Substitutions in a nanobody against a plant importin domain

The target was an importin N-terminal domain-containing protein from Euphyllophyta, possibly a single domain of the full protein. Its site was mostly helical, with some adjoining loop residues. The binder was a 124-residue nanobody. All structures and binding outcomes here were computed, and none was measured experimentally.

Target sequence: MAFSSADLLAVCGLLEKALSQDESLRKPAESALTAGENNPGFCSLLLEIMASKDINVNSSARWLASVYLKNNINHCWRVRRDSPVTDEEKSYVRNKLLDLIREENSQIAVQLALVICKIARFDYPKEW

Starting nanobody: EVQLVESGGGLVQPGGSLRLSCAASGRTSNILVMGWYRQAPGKGRELVAGILSLSGSTGYADSVKGRFTISRDNAKNTLYLQMNSLRPEDTAVYYCAFTDLVDLSGRVPLADYWGQGTLVTVSS

Co-folded model of the target and the binder:
Amino acid sequence: MAFSSADLLAVCGLLEKALSQDESLRKPAESALTAGENNPGFCSLLLEIMASKDINVNSSARWLASVYLKNNINHCWRVRRDSPVTDEEKSYVRNKLLDLIREENSQIAVQLALVICKIARFDYPKEW
Amino acid sequence: EVQLVESGGGLVQPGGSLRLSCAASGRTSNILVMGWYRQAPGKGRELVAGILSLSGSTGYADSVKGRFTISRDNAKNTLYLQMNSLRPEDTAVYYCAFTDLVDLSGRVPLADYWGQGTLVTVSS
Repeated sequence: MAFSSADLLAVCGLLEKALSQDESLRKPAESALTAGENNPGFCSLLLEIMASKDINVNSSARWLASVYLKNNINHCWRVRRDSPVTDEEKSYVRNKLLDLIREENSQIAVQLALVICKIARFDYPKEW
Repeated sequence: EVQLVESGGGLVQPGGSLRLSCAASGRTSNILVMGWYRQAPGKGRELVAGILSLSGSTGYADSVKGRFTISRDNAKNTLYLQMNSLRPEDTAVYYCAFTDLVDLSGRVPLADYWGQGTLVTVSS
């Protein structure tokens, strides 16, 4: 399932609240982000936030998106019978990551490398 | 509850400008995103622009980037959409809409609170 621009903004807002020191903002946002892995397309949405193509996001939110992306891969990529991540989305994510390899922000670049490594442990060499 | 009232729509020639206003009342403390949507005849509602309540960061649909600007005045509890370089394809009913918490496991369709809409017609 494809995500909309409204979905992108909403998740960016959740990432901002999840970075807040105010527990009343942070806890519900963290819960919503964790539950989001059950939605088809969530991996692609998180990756789009990391790429910063369509909205103005700060590096902390981009970094946190990478944490949720890694968690989503750990939970959903290959190990569950009813995984919300389709083969089509996996192919999209793998190709998109290669396009992003030139990231200039060093903290984001480290996170992209970790995401690539996590996926490669599942998919290399057969699918990647 | 949040109540939203739009104003500022009207008839304008191509290349012209309009500024839409959305007066908000009620409890807004839990709002995640404040946005403008539009619906052209026979089409679905689409997001035009949104602003994140905590940071003020903005996002725009590709079709309006560089021409439209979303802004807010927290003291007046008002959301604005400045529309410049208007085109006939911008003709639509424009809605102010606010999104509360997002239930990503259940997928919320668009937004939780909606205004009644204001018509913008761009025609010679």

Numbering runs sequentially along each chain, with no antibody scheme. Substitutions were always in the binder, and each round was compared with the reference, the best design up to that point.

1. Leu54Asp changed a CDR2 leucine that lay against target Glu16 and Lys17. The predicted verdict was a gain, and the variant became the reference. Asp54 formed a salt bridge with target Lys17, which probably outweighed the repulsion from nearby Glu16.

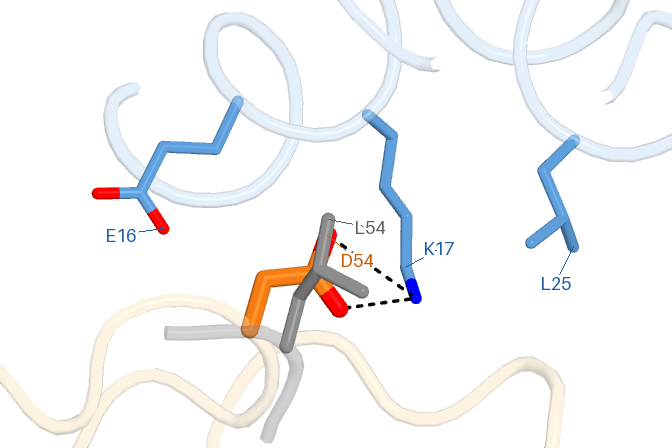
Leu54Asp beside target Glu16, Lys17 and Leu25, with the old side chain gray, the new one orange and target residues blue. These views use one predicted model apiece and draw its polar contacts as dashes; a bond that most other predictions lack is treated as absent in the text.

2. Leu52Asn/Leu101Trp replaced a CDR2 leucine resting on target Leu9, Cys12 and Glu16, and a CDR3 leucine resting on target Pro28 and Ala29. Binding was expected to fall far below the reference. The complex could not be modelled reliably. Either polarity at 52 or bulk at 101 might have disrupted a hydrophobic contact.

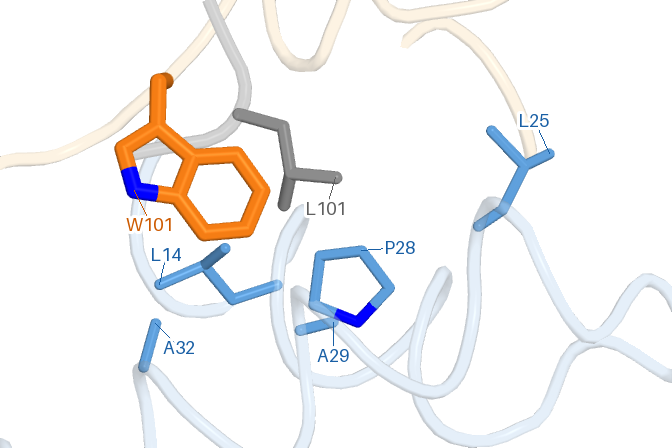
Leu101Trp with target Leu14, Leu25, Pro28, Ala29 and Ala32.

3. Val102Asp/Pro109Gly altered two CDR3 residues, the valine grazing target Leu14 and Ala32 and the proline grazing target Asp7. Predicted binding held steady, and the reference was kept. Asp102 found no lasting partner and Gly109 only brushed target Ala10, suggesting that neither position bore much load in this design.

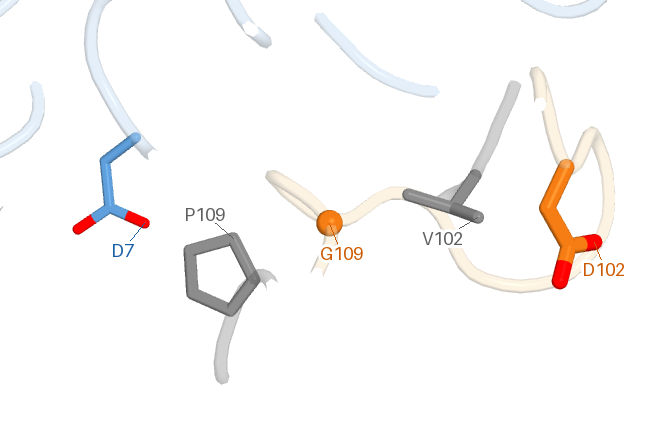
Val102Asp/Pro109Gly with target Asp7.

4. Leu52Gly removed the side chain covering target Leu9, Cys12 and Glu16. The computed verdict was a large loss. Gly52 kept only a faint contact with target Leu9, and the binder moved. As the sole substitution, it pointed to Leu52 as a hydrophobic anchor.

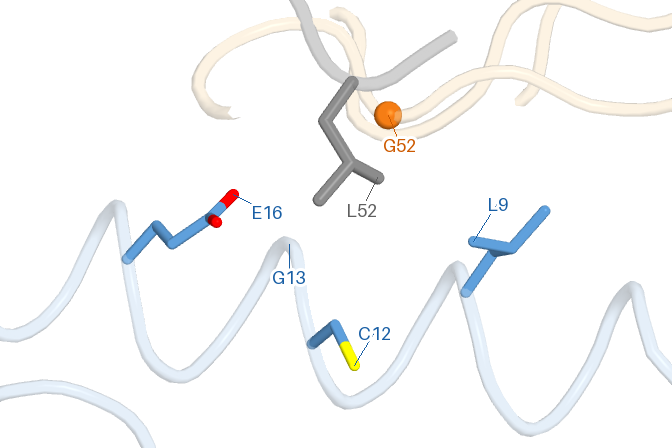
Leu52Gly with target Leu9, Cys12, Gly13 and Glu16.

5. Ile31Thr/Leu104Val changed a CDR1 residue that skimmed target Lys17, and a CDR3 residue that lay against target Leu14 and Gly36 and made a backbone hydrogen bond to Asn39. Binding was expected to increase, and both substitutions entered the reference. Thr31 made a backbone hydrogen bond to target Lys17, while Val104 had no persistent contact. The new bond may have helped, but the two effects could not be separated.

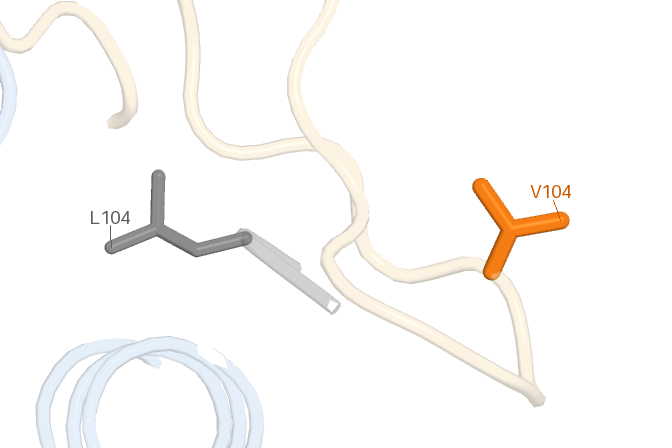
Leu104Val, with the old binder overlaid on the new pose and no target residue near enough to draw.

6. Ser55Lys replaced a CDR2 serine that bonded to target Glu16 through both backbone and side chain. Predicted binding was much lower, and no dependable arrangement emerged. Although lysine complements glutamate in charge, its long side chain probably could not reproduce serine's short-range hydrogen bonding.

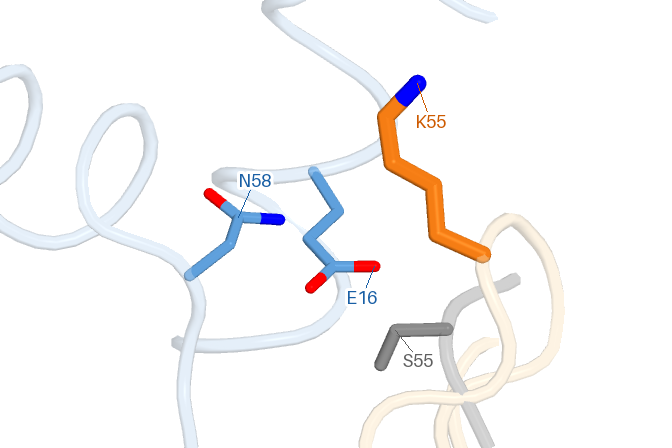
Ser55Lys with target Glu16 and Asn58.

7. Arg107Lys changed a CDR3 arginine that had paired with target Asp7 in the starting design but by now had no stable partner. The predicted verdict was neutral, and the reference stood. Lysine was equally unengaged, so the exchange presumably left the interface undisturbed.

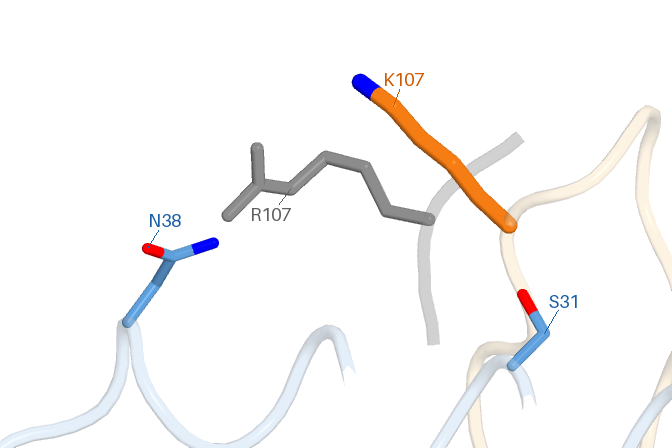
Arg107Lys with target Ser31 and Asn38.

8. Thr31Ile/Arg107Pro replaced the threonine bonded to target Lys17 and the same unengaged arginine. Binding was expected to decrease. Ile31 lost the backbone bond and Pro107 met target Asn39, while framework Tyr37 lost contact with target Ala6. This fitted a useful role for Thr31, though proline might also have constrained CDR3 unfavorably.

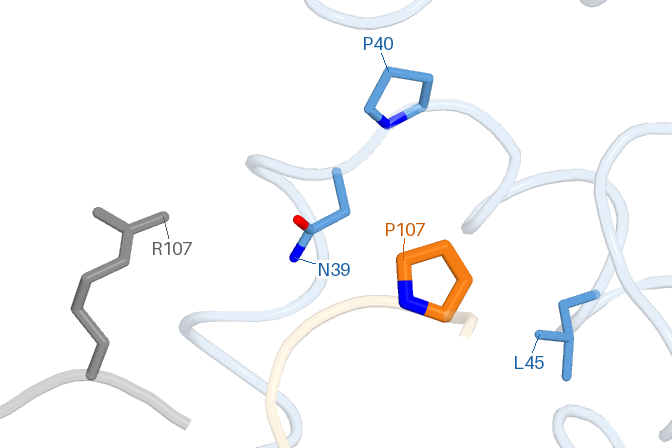
Arg107Pro with target Asn39, Pro40 and Leu45, the old binder overlaid on the new pose.

9. Leu32Phe/Leu110Phe changed a CDR1 leucine seated on target Gly13, Leu14 and Lys17, and a CDR3 leucine at the edge of target Leu14. Modelled binding was far lower, with no trustworthy placement of the binder. Leu32 lay close against the helix, where a ring may not have fitted, but Phe110 could also have been responsible.

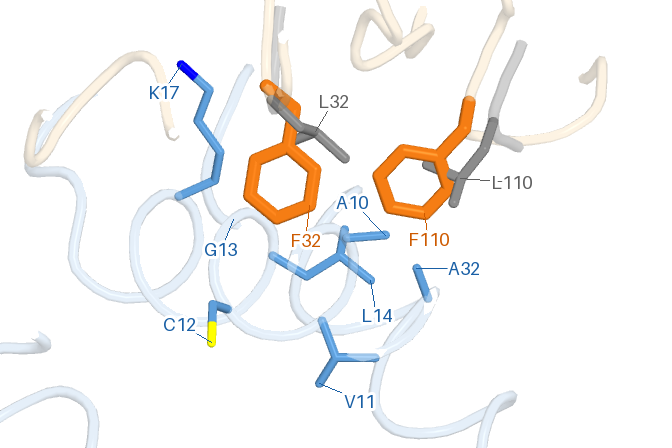
Leu32Phe/Leu110Phe overlaid on the earlier pose, with target residues including Gly13, Leu14 and Lys17.

10. Val33Ser/Ser57Phe replaced a CDR1 valine touching target Leu9 and a CDR2 serine bonded to the backbone of target Asn56. The computed verdict was a loss. Ser33 disengaged, while Phe57 spread over target Leu9, Asp54, Asn56 and Val57. The binder shifted, losing the backbone bond from Ser55 to target Glu16, so the ring's contacts apparently did not repay what was given up.

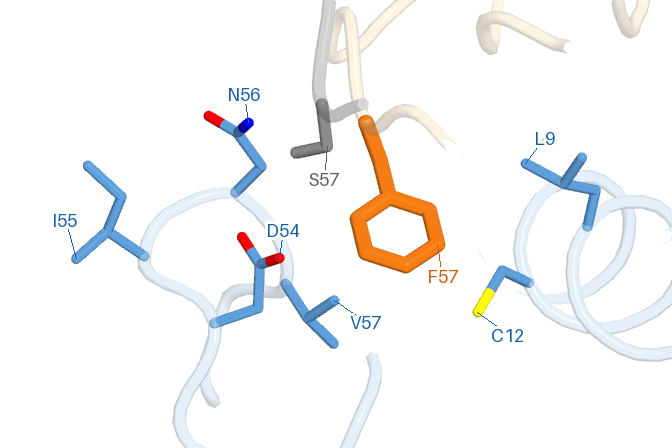
Ser57Phe with target residues including Leu9, Asp54, Asn56 and Val57.

11. Leu52Ala/Gly59Thr shortened the leucine on target Leu9, Cys12 and Glu16 and enlarged a CDR2 glycine just reaching target Leu9. Binding was expected to drop sharply. No credible complex was obtained. Lost hydrophobic coverage at 52 would agree with round 4, although crowding by Thr59 remained possible.

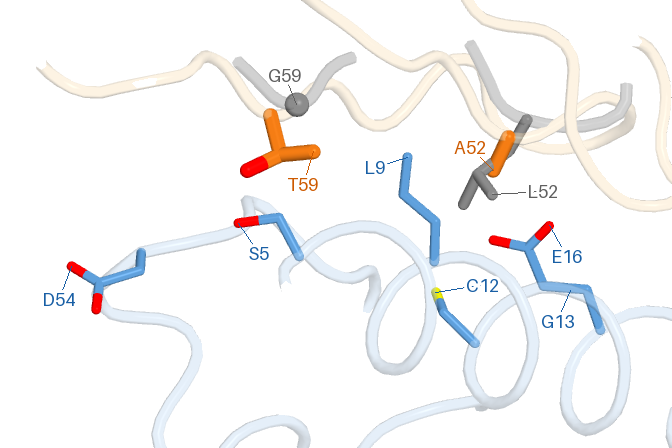
Leu52Ala/Gly59Thr with target residues including Leu9, Cys12 and Glu16.

12. Asp54Leu/Leu101Val removed the aspartate paired with target Lys17 and shortened the leucine on target Pro28 and Ala29. Predicted binding was lower. Leu54 lay against target Glu16 and Lys17 without a salt bridge, Val101 reached only Pro28, and binder Ser29 and Ser55 lost backbone bonds. Given round 1, the missing charge probably explained at least part of the decline.

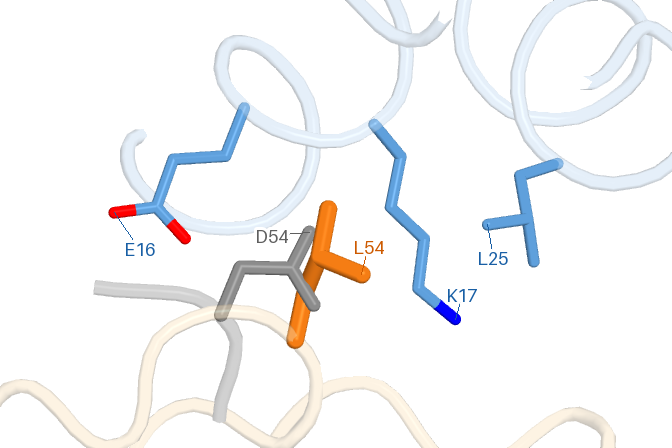
Asp54Leu with target Glu16, Lys17 and Leu25.

13. Leu101Glu/Val108Ile changed two CDR3 residues, the leucine on target Pro28 and Ala29 and a valine against target Ala32. The predicted verdict was a large loss, and the binder's position was left uncertain. A carboxylate on a nonpolar patch was the likelier cause, though the pair did not establish this.

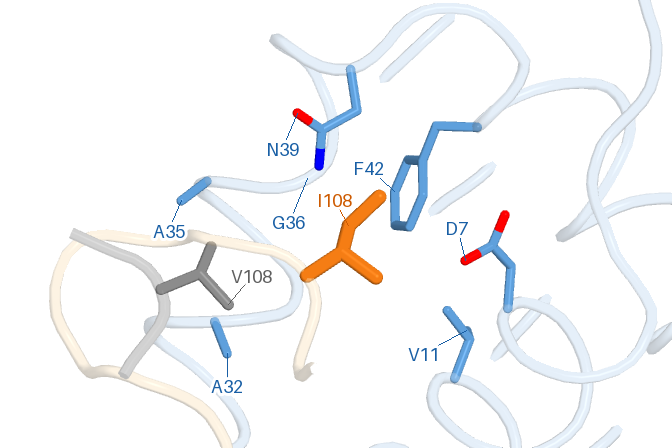
Val108Ile overlaid on the earlier pose, with target residues including Asp7, Val11, Ala32 and Asn39.

14. Ser29Asn/Ser57Tyr replaced a CDR1 serine whose backbone bonded to target Lys17, and the serine bonded to target Asn56. Binding was expected to weaken. Asn29 kept its bond and reached target Leu25, while Tyr57 covered the same residues as Phe57 and hydrogen-bonded to target Asp54. Again the binder moved and Ser55 lost its backbone bond, suggesting that a ring at 57 displaced CDR2.

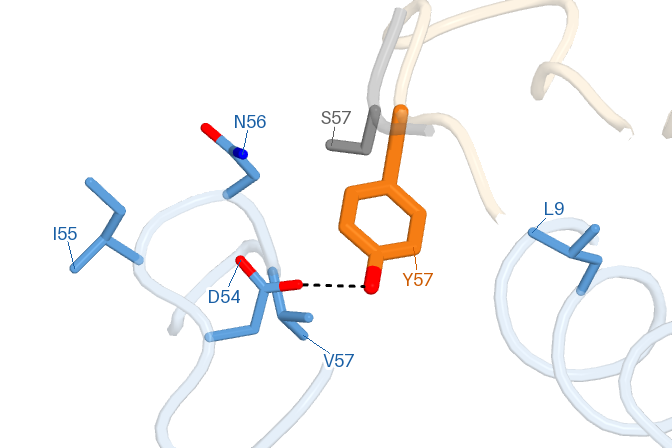
Ser57Tyr with target Leu9, Asp54, Ile55, Asn56 and Val57.

15. Ser29Gly/Leu101Phe changed the serine bonded to target Lys17 and the leucine on target Pro28 and Ala29. Computed binding was much lower. Gly29 kept its backbone bond, but Thr31 lost its own, and Phe101 traded target Ala29 for Leu14. A looser CDR1 or an ill-fitting ring might have contributed, though these modest changes did not fully explain so large a drop.

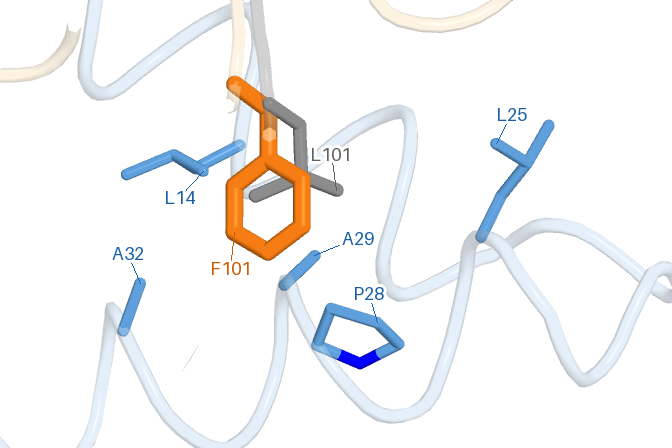
Leu101Phe with target Leu14, Leu25, Pro28, Ala29 and Ala32.

16. Asn30Phe/Asp103Tyr changed a CDR1 residue lightly touching target Lys17 and Leu25, and a CDR3 residue lightly touching target Pro28. The modelled verdict was a large loss, with no reliable binding arrangement. Such marginal contacts offered no explanation, and the rings may instead have disturbed the loops' shapes.

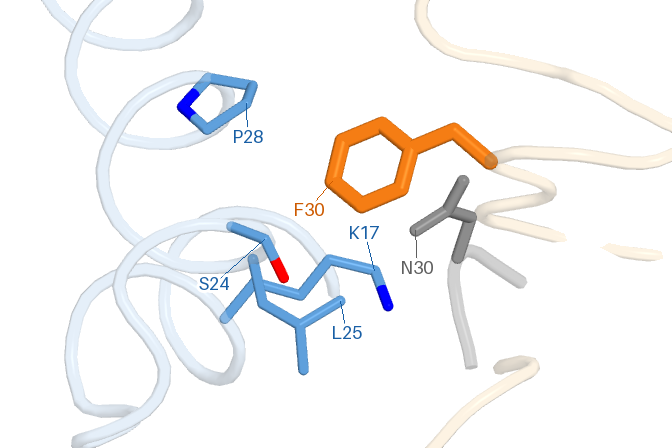
Asn30Phe with target Lys17, Ser24, Leu25 and Pro28.

17. Val108Ile/Leu110His replaced the valine against target Ala32 and the leucine bordering target Leu14. Binding was expected to increase, and this variant became the reference. Ile108 settled against target Asp7, Val11 and Asn39, while His110 made no lasting contact. Binder Gly106 gained a backbone bond to target Asn39, and Pro109 met target Ala10 and Leu14. CDR3 seemed to have found a better seat, for which neither substitution could take sole credit. Since Ile108 was accepted here, Glu101 looked more suspect in round 13.

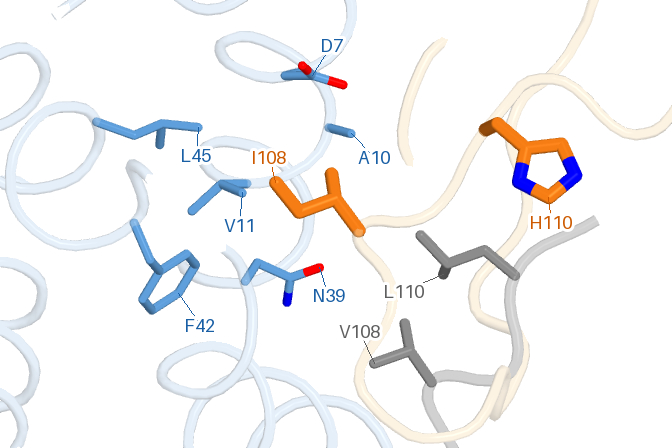
Val108Ile/Leu110His with target residues including Asp7, Val11 and Asn39, the old binder overlaid on the new pose.

18. Leu52Arg put a long, charged side chain in place of the leucine on target Leu9, Cys12 and Glu16. Predicted binding was far lower, and the complex could not be placed with confidence. Despite the nearby glutamate, this spot appeared to need a hydrophobic side chain of about leucine's size.

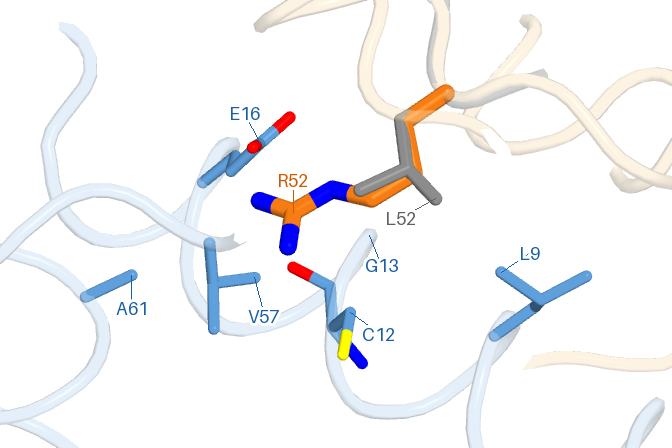
Leu52Arg overlaid on the earlier pose, with target residues including Leu9, Cys12 and Glu16.

The best design was that of round 17, carrying Ile31Thr/Leu54Asp/Leu104Val/Val108Ile/Leu110His. It was predicted to bind far better than the starting nanobody, with a confidently modelled interface.

Final nanobody: EVQLVESGGGLVQPGGSLRLSCAASGRTSNTLVMGWYRQAPGKGRELVAGILSDSGSTGYADSVKGRFTISRDNAKNTLYLQMNSLRPEDTAVYYCAFTDLVDVSGRIPHADYWGQGTLVTVSS

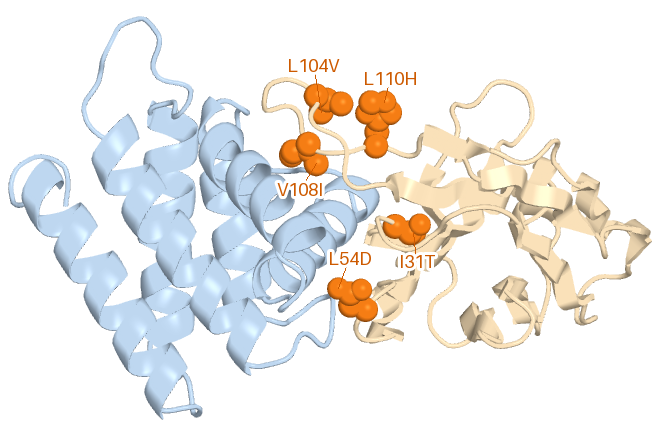
The whole final complex, with the target pale blue, the binder pale orange and side chains that differ from the start as orange spheres.

For this target, the predictions favored aliphatic side chains along the helix from target Ser5 to Lys17: binder Leu52 most clearly, alongside Leu32, Val33 and framework Leu47. Around target Glu16 and Lys17 they favored short polar residues, with binder Asp54 supplying a salt bridge, Ser55 bonding to the glutamate, and the backbones of Ser29 and Thr31 bonding to the lysine. Binder Ser57 suited the loop at target Asn56. In CDR3, the preferred design placed Leu101 on target Leu25, Pro28 and Ala29, with Gly106, Ile108 and Pro109 engaging the surface around target Val11, Leu14 and Asn39.

The predictions argued against shrinking Leu52 or giving it a charge, and against lysine at 55. They also disfavored replacing Leu101 and adding aromatic rings in the binding loops, although those changes were only ever tested in pairs.